# Fitting a minibinder to a DUF1651 protein

An arginine stands out on one strand of the target, offering a long aliphatic stem and a charged tip beside a patch of leucine, methionine and tryptophan side chains. The target is a DUF1651 domain-containing protein from an unclassified Synechococcus, and its partner was a helical minibinder of 91 residues.

Target sequence: MPNWDHTTQEQPLQAGRDGWLVNGDEQLLVRFSNGQSTAHGRWVVLSTYRWVRPHPPEPQSQRRMLEHNAIEAWQNMQKVGWRRCRPPVR

Starting binder sequence: ESLYKRGLPLLSPKDRARYMELSMASLTASPAEAKRLARQMMKLARRAKRKARRKGDAKALEVIDNSLTDHELDNLFTPEEVAESEAEDEQ

Structure prediction before any mutation:
Amino acid sequence: MPNWDHTTQEQPLQAGRDGWLVNGDEQLLVRFSNGQSTAHGRWVVLSTYRWVRPHPPEPQSQRRMLEHNAIEAWQNMQKVGWRRCRPPVR
Amino acid sequence: ESLYKRGLPLLSPKDRARYMELSMASLTASPAEAKRLARQMMKLARRAKRKARRKGDAKALEVIDNSLTDHELDNLFTPEEVAESEAEDEQ
């Protein structure tokens, strides 16, 4: 019968396309989200929030980068103490 | 295949650490600040490029050139700004 994917619903560890990273020491939260596509390729938007709990995250800045750079950034951020987190949905 | 694996090891440990510091800071910076940091990263990348050129390492050259282009695209450098930065790298 149906063979669903039950890979524990994990995204590849290189998921710099859609997800959230938090750094509590810096009180920062970054969302990686899909941006526009252009002749140069797919873009990813990095949205930075200041996050001092229990307050909701406050937007701080945005920038973009090409998708392959975002994948690398995601990996490198985790190497220096950023951690994956669930969307701060309230 | 990435700059981290094929390009940055050509730099001295100090320059490599500086590049990584700049790269991390740029991820959460405003666009204007990210551009300023990218200019410094591009100077280091050009240093790595010179080493790759001397070694004849074609794959490293490709990866470094792609990274330089990415910095230009990500931060909207004009051709004039790029030329000025490159001139600063020459005595």

All structures were predicted, and every change in binding was computed from them rather than measured. Each variant was made by mutating the running best, which at first was the starting binder.

## 1. Y4F/D70L

The Y4F/D70L variant underperformed the starting design in silico and was set aside. On binder helix 4, Asp70 had hydrogen-bonded to the target's His68 and Asn69. Leucine lay against both, and against target Leu66, but could form neither bond. On binder helix 1, Tyr4 had grazed target Glu72 and Lys79, while phenylalanine grazed only Glu72. The lost hydrogen bonds seemed the likelier cause, although this variant did not separate the mutations.

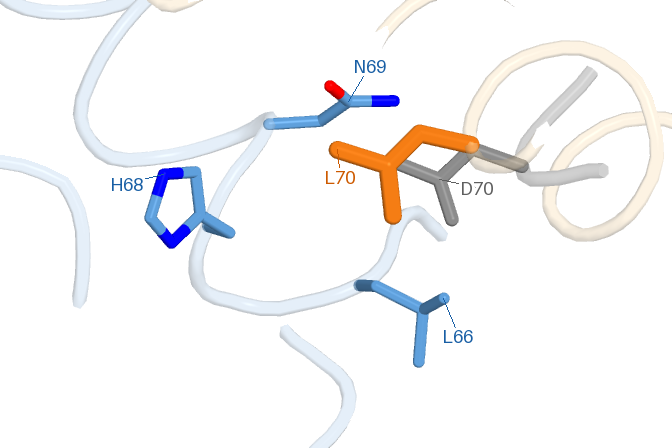
D70L beside target Leu66, His68 and Asn69, with the old side chain in gray, the new one in orange and target residues in blue. These views use one predicted model apiece and draw its polar contacts as dashes; a bond that most other predictions lack is treated as absent in the text.

## 2. T28L

T28L brought a large predicted loss. Thr28, on binder helix 2, had nestled against the target's Leu28, Thr48 and Trp82, while its backbone hydrogen-bonded to target Ser61. The leucine variant could not be placed reliably on the target, so its contacts were unknown. A recess that suited a small, branched threonine may have had no room for a longer side chain.

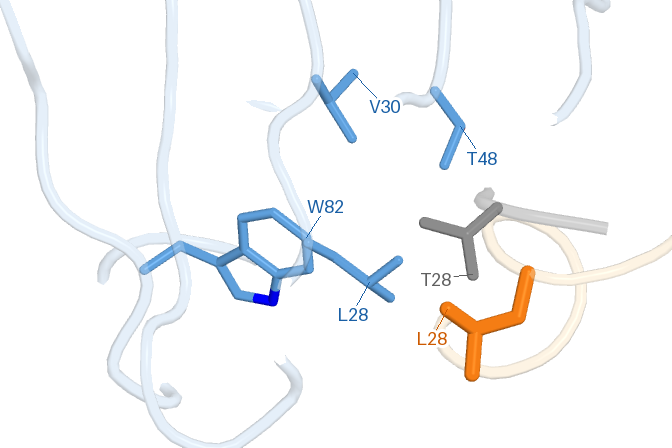
T28L laid onto the earlier design's pose, with target Leu28, Val30, Thr48 and Trp82.

## 3. L27R

With L27R, computed binding went down sharply. Leu27, also on binder helix 2, had rested on the target's Leu46, Ala73 and Met77, a nonpolar surface between strand and helix. No dependable pose emerged for the variant. Arginine probably fitted poorly because it is long and its charge is costly to withdraw from water.

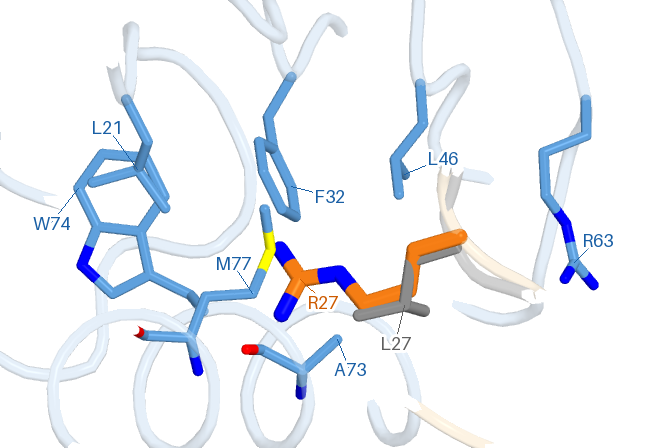
L27R superimposed on the earlier design's pose, among target residues including Leu46, Arg63, Ala73 and Met77.

## 4. L76E

L76E ranked better than the starting design and became the running best. This binder loop position made only glancing contact with target Arg64, both before and after, so the contacts did not explain the gain. A carboxylate near an arginine could have supplied longer-range attraction.

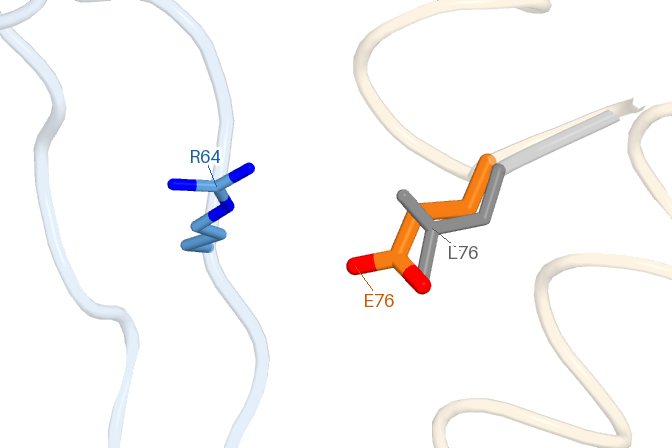
L76E near target Arg64.

## 5. L27N/D74L

Predicted affinity was far lower for L27N/D74L than for the running best. Binder Leu27 had contacted target Ala73 and Met77. Asp74, on binder helix 4, had leaned on the target's Met65 and hydrogen-bonded to its Asn69 and the backbone of its Leu66. The variant put a polar amide at a nonpolar contact while removing a hydrogen-bonding group, and it yielded no trustworthy pose. Either mutation could have been responsible.

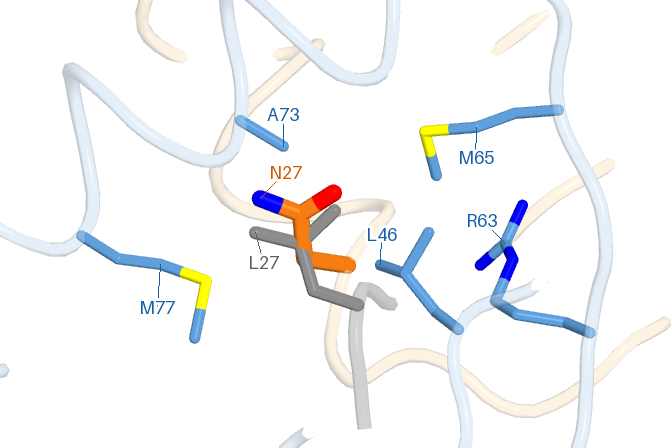
L27N with target Leu46, Arg63, Met65, Ala73 and Met77.

## 6. Y4F

Y4F alone left computed binding essentially unchanged and was not kept. The binder's tyrosine had brushed target Glu72, and phenylalanine settled more closely against it. The hydroxyl thus appeared dispensable, which pointed to D70L as the source of the loss in the first variant.

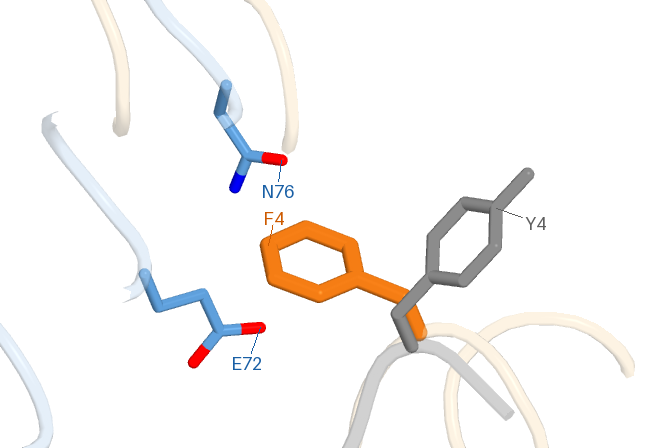
Y4F beside target Glu72 and Asn76.

## 7. N75H

The N75H variant ranked about level with the running best, which stayed in place. Asn75, on binder helix 4, had scarcely reached target Arg63, whereas histidine hydrogen-bonded to it. Binder Tyr4 also came to rest on target Glu72. The new bond may have done little more than replace bonds to water.

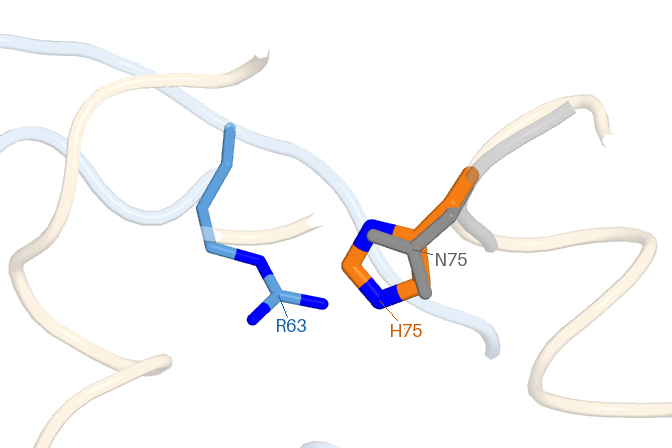
N75H next to target Arg63.

## 8. S30N/D70L

S30N/D70L underperformed the running best by a wide margin in silico. At binder loop position 30, serine and asparagine alike only skimmed target Ser61. At position 70, leucine stayed against target Asn69 but gave up the aspartate's hydrogen bond to target His68. This again suggested that the site preferred a polar partner, though the contacts did not explain why the loss was larger than with Y4F/D70L.

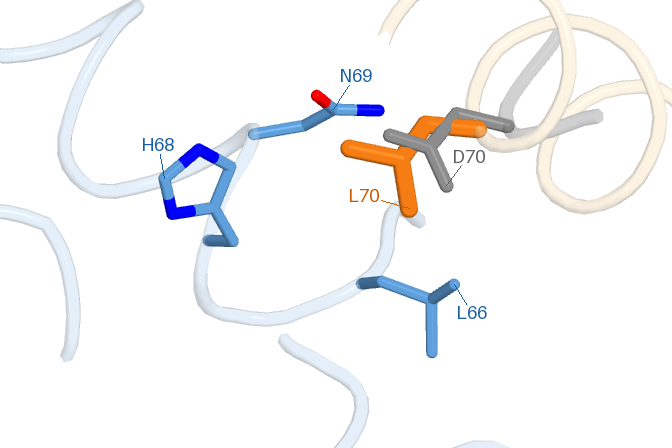
D70L with target Leu66, His68 and Asn69.

## 9. P31D/D70E

A large predicted loss followed P31D/D70E. Position 31, on binder helix 3, remained at the fringe of target Gln62. Glu70 touched target Leu66 and hydrogen-bonded to target Asn69, but lacked the aspartate's bond to His68. Binder Asp74 also lost its bond to the target's Leu66 backbone. The extra methylene may have disturbed this polar network despite preserving the charge, although replacing the proline could also have mattered.

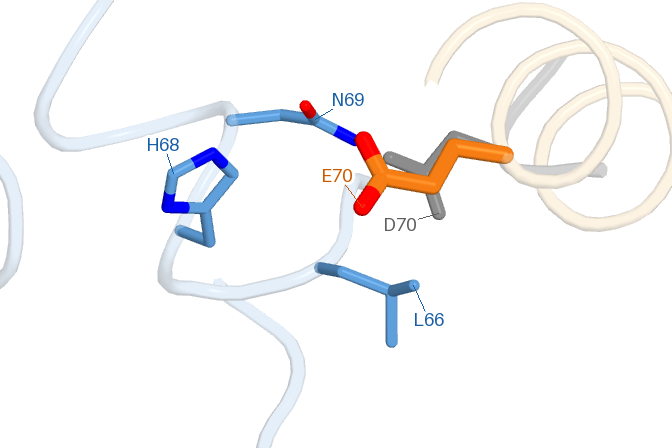
D70E beside target Leu66, His68 and Asn69.

## 10. D74L

On its own, D74L ranked far worse than the running best. Binder Asp74 had touched target Met65 and hydrogen-bonded to target Asn69 and the Leu66 backbone, but with leucine the binding pose became uncertain. This mutation was therefore enough for a loss like that of L27N/D74L, leaving the effect of L27N unresolved. Leucine's shape may have been a poor fit, but without a pose this could not be distinguished from the cost of the missing bonds.

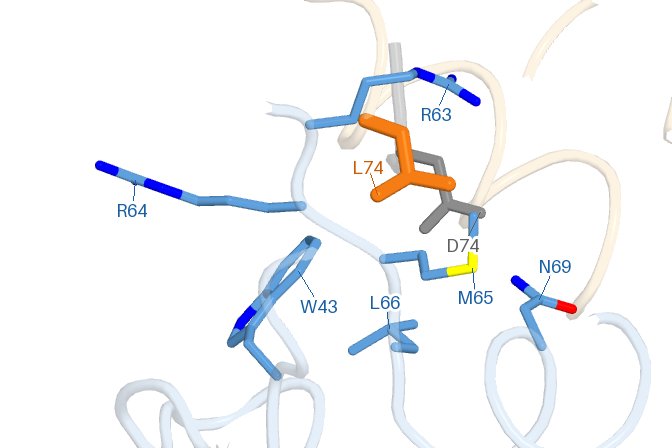
D74L with target Trp43, Arg63, Arg64, Met65, Leu66 and Asn69.

## 11. S23Y/N75H

Computed binding went up with S23Y/N75H, and both mutations were carried forward. Ser23, on binder helix 2, had made no lasting contact. Tyrosine reached the target helix, lying against Asn76 and hydrogen-bonding to it and to the backbone of Ala73. Binder His75 again bonded to target Arg63. Since N75H alone had been neutral in the same background, the tyrosine probably supplied the gain, its ring spanning a gap that serine could not.

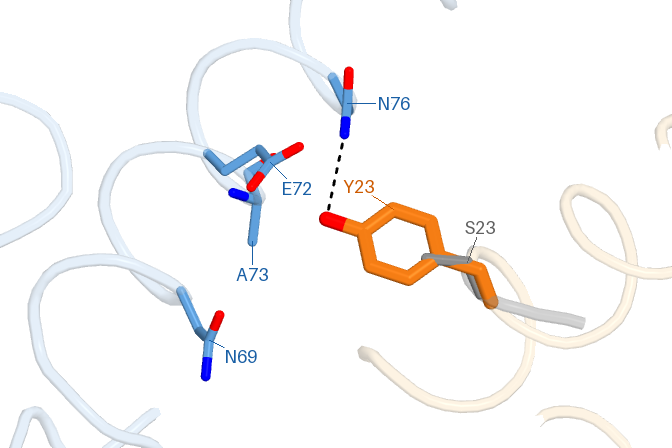
S23Y with target Asn69, Glu72, Ala73 and Asn76.

## 12. L3F/D74E

L3F/D74E outperformed the running best in silico and replaced it. Position 3, on binder helix 1, had no persistent target contact as either leucine or phenylalanine. Glu74 retained the aspartate's contact with target Met65 and its hydrogen bonds to Asn69 and the Leu66 backbone. It also pressed against target Trp43 and Leu66 and formed a salt bridge with Arg63.

Elsewhere, binder Ser2 gained a hydrogen bond to target Glu72, and binder Leu27 met target Met65. Binder Asp70 shifted its packing from target Asn69 to Leu66, which binder Leu73 no longer touched. Glutamate's longer reach was the most plausible source of the gain, but an indirect contribution from Phe3 was not excluded.

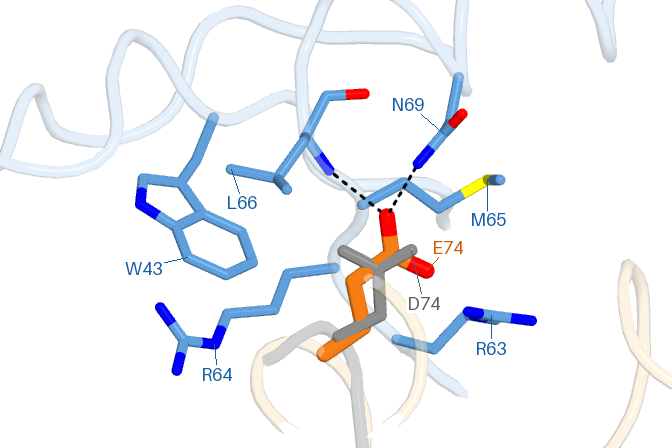
D74E among target Trp43, Arg63, Arg64, Met65, Leu66 and Asn69.

## 13. D70S/E76D

D70S/E76D produced neither a clear predicted gain nor a loss, and was not adopted. Ser70 kept a hydrogen bond to target Asn69 but lost the aspartate's bond to His68 and contact with Leu66. Binder Glu74 also stopped packing against that leucine. At position 76, glutamate by now formed a salt bridge with target Arg64, and aspartate preserved it. Unless the mutations offset each other, neither the charge at position 70 nor its bond to His68 was essential, and a short polar side chain sufficed.

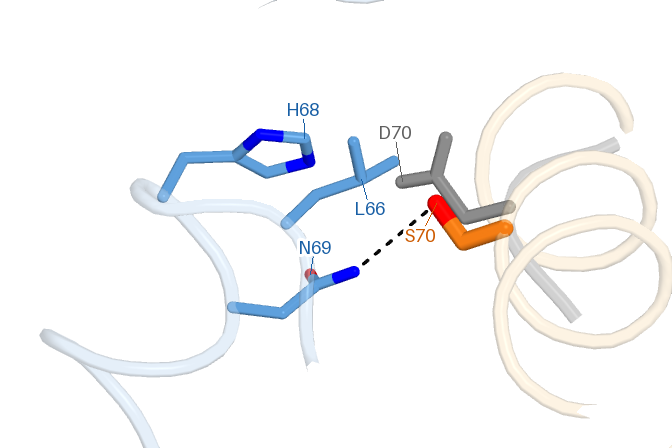
D70S with target Leu66, His68 and Asn69.

## 14. Y23Q/P31L

Predicted affinity was lower with Y23Q/P31L. Binder Tyr23 had both lain against and hydrogen-bonded to target Asn76, whereas glutamine merely brushed that residue and Ala73. Leu31 lost the proline's faint contact with target Gln62, and binder Glu74 lost its packing against target Leu66. New contacts from binder Tyr4 to target Glu72 and binder Met24 to target Asn76 evidently did not compensate. The result was consistent with a useful role for the aromatic ring, though P31L may have shared the blame.

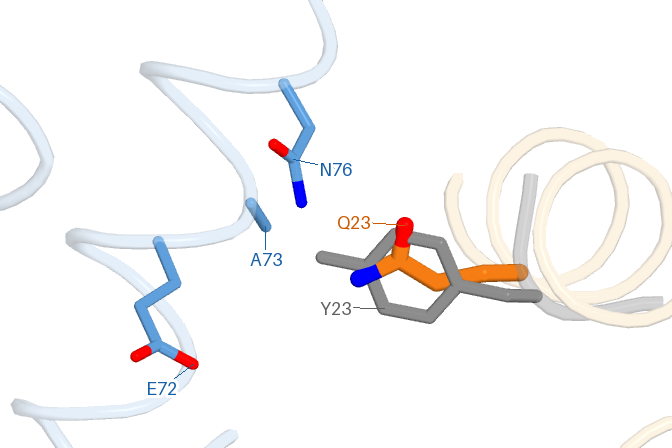
Y23Q beside target Glu72, Ala73 and Asn76.

## 15. S30N

S30N by itself ranked about the same as the running best and was left behind. Either side chain in this binder loop had only marginal contact with target Ser61. That tolerance further implicated D70L in the loss seen with S30N/D70L, although the surrounding design had since changed.

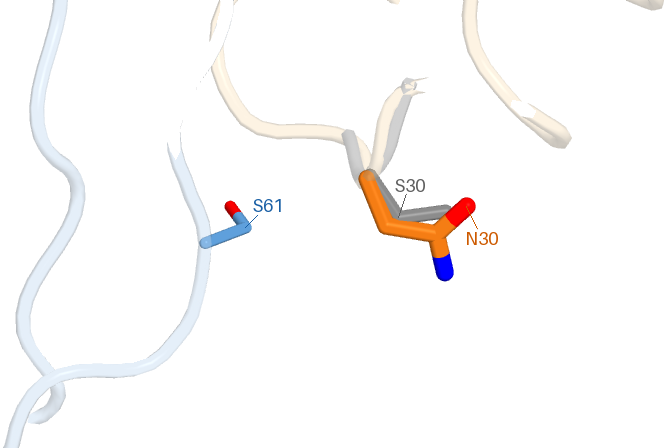
S30N near target Ser61.

## 16. E74V

Computed binding held roughly steady with E74V, so glutamate was retained. Valine kept the contacts with target Trp43, Met65 and Leu66 while surrendering the salt bridge and hydrogen bonds. Binder Pro31 and Ala34 now met target Arg63, and binder Leu73 met target Trp43. Binder Ser2 lost its bond to target Glu72, and binder Leu27 its contact with target Met65.

Nonpolar packing, perhaps aided by these adjustments, apparently made up for the polar interactions. The earlier loss with leucine therefore did not establish a need for charge at position 74. It may have reflected leucine's shape or the different design in which it was tried.

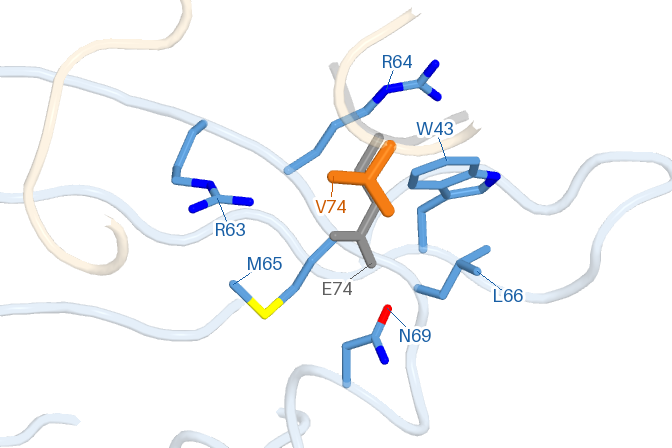
E74V with target Trp43, Arg63, Arg64, Met65, Leu66 and Asn69.

## The resulting design

The best design overall was variant 12, which carried L3F/S23Y/D74E/N75H/L76E and ranked far better than the starting binder in silico.

Final binder sequence: ESFYKRGLPLLSPKDRARYMELYMASLTASPAEAKRLARQMMKLARRAKRKARRKGDAKALEVIDNSLTDHELEHEFTPEEVAESEAEDEQ

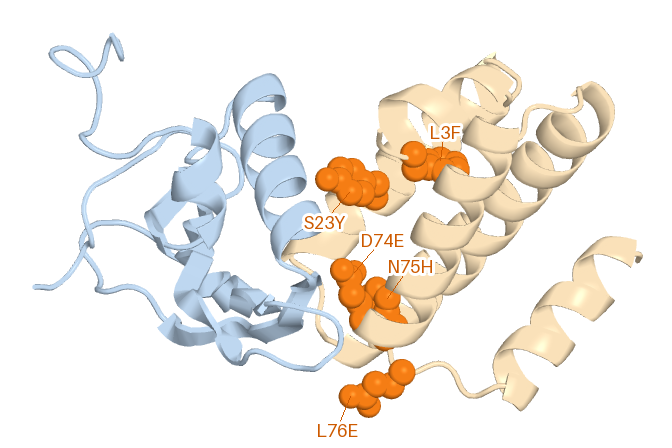
The whole final complex, with the target in pale blue, the binder in pale orange and side chains that differ from the start as orange spheres.

## What this target wants from a binder

On binder helix 2, the predictions favored a nonpolar Leu27 against target Met65, Ala73 and Met77, with binder Met24 also covering Met77. They favored a compact Thr28 against target Leu28, Thr48 and Trp82. At position 23, tyrosine appeared preferable to serine or glutamine, offering target Asn76 both a ring and a hydrogen bond.

On binder helix 4, the predictions favored a short polar residue at position 70, either aspartate or apparently serine, facing target His68 and Asn69. Position 74 did best with a side chain that fitted against target Trp43, Met65 and Leu66. Glutamate did so while pairing with target Arg63, and valine ranked similarly without a charge. In the following binder loop, an acidic residue at position 76 suited target Arg64.

The clearest substitutions to avoid were arginine at binder position 27 and leucine at 28 or 74, each a large predicted loss on its own. Leucine at 70 was also disfavored, as was glutamate with less certainty, both having been tried only alongside other mutations. Single mutations at binder positions 4, 30 and 75 made little predicted difference, even when they added a contact.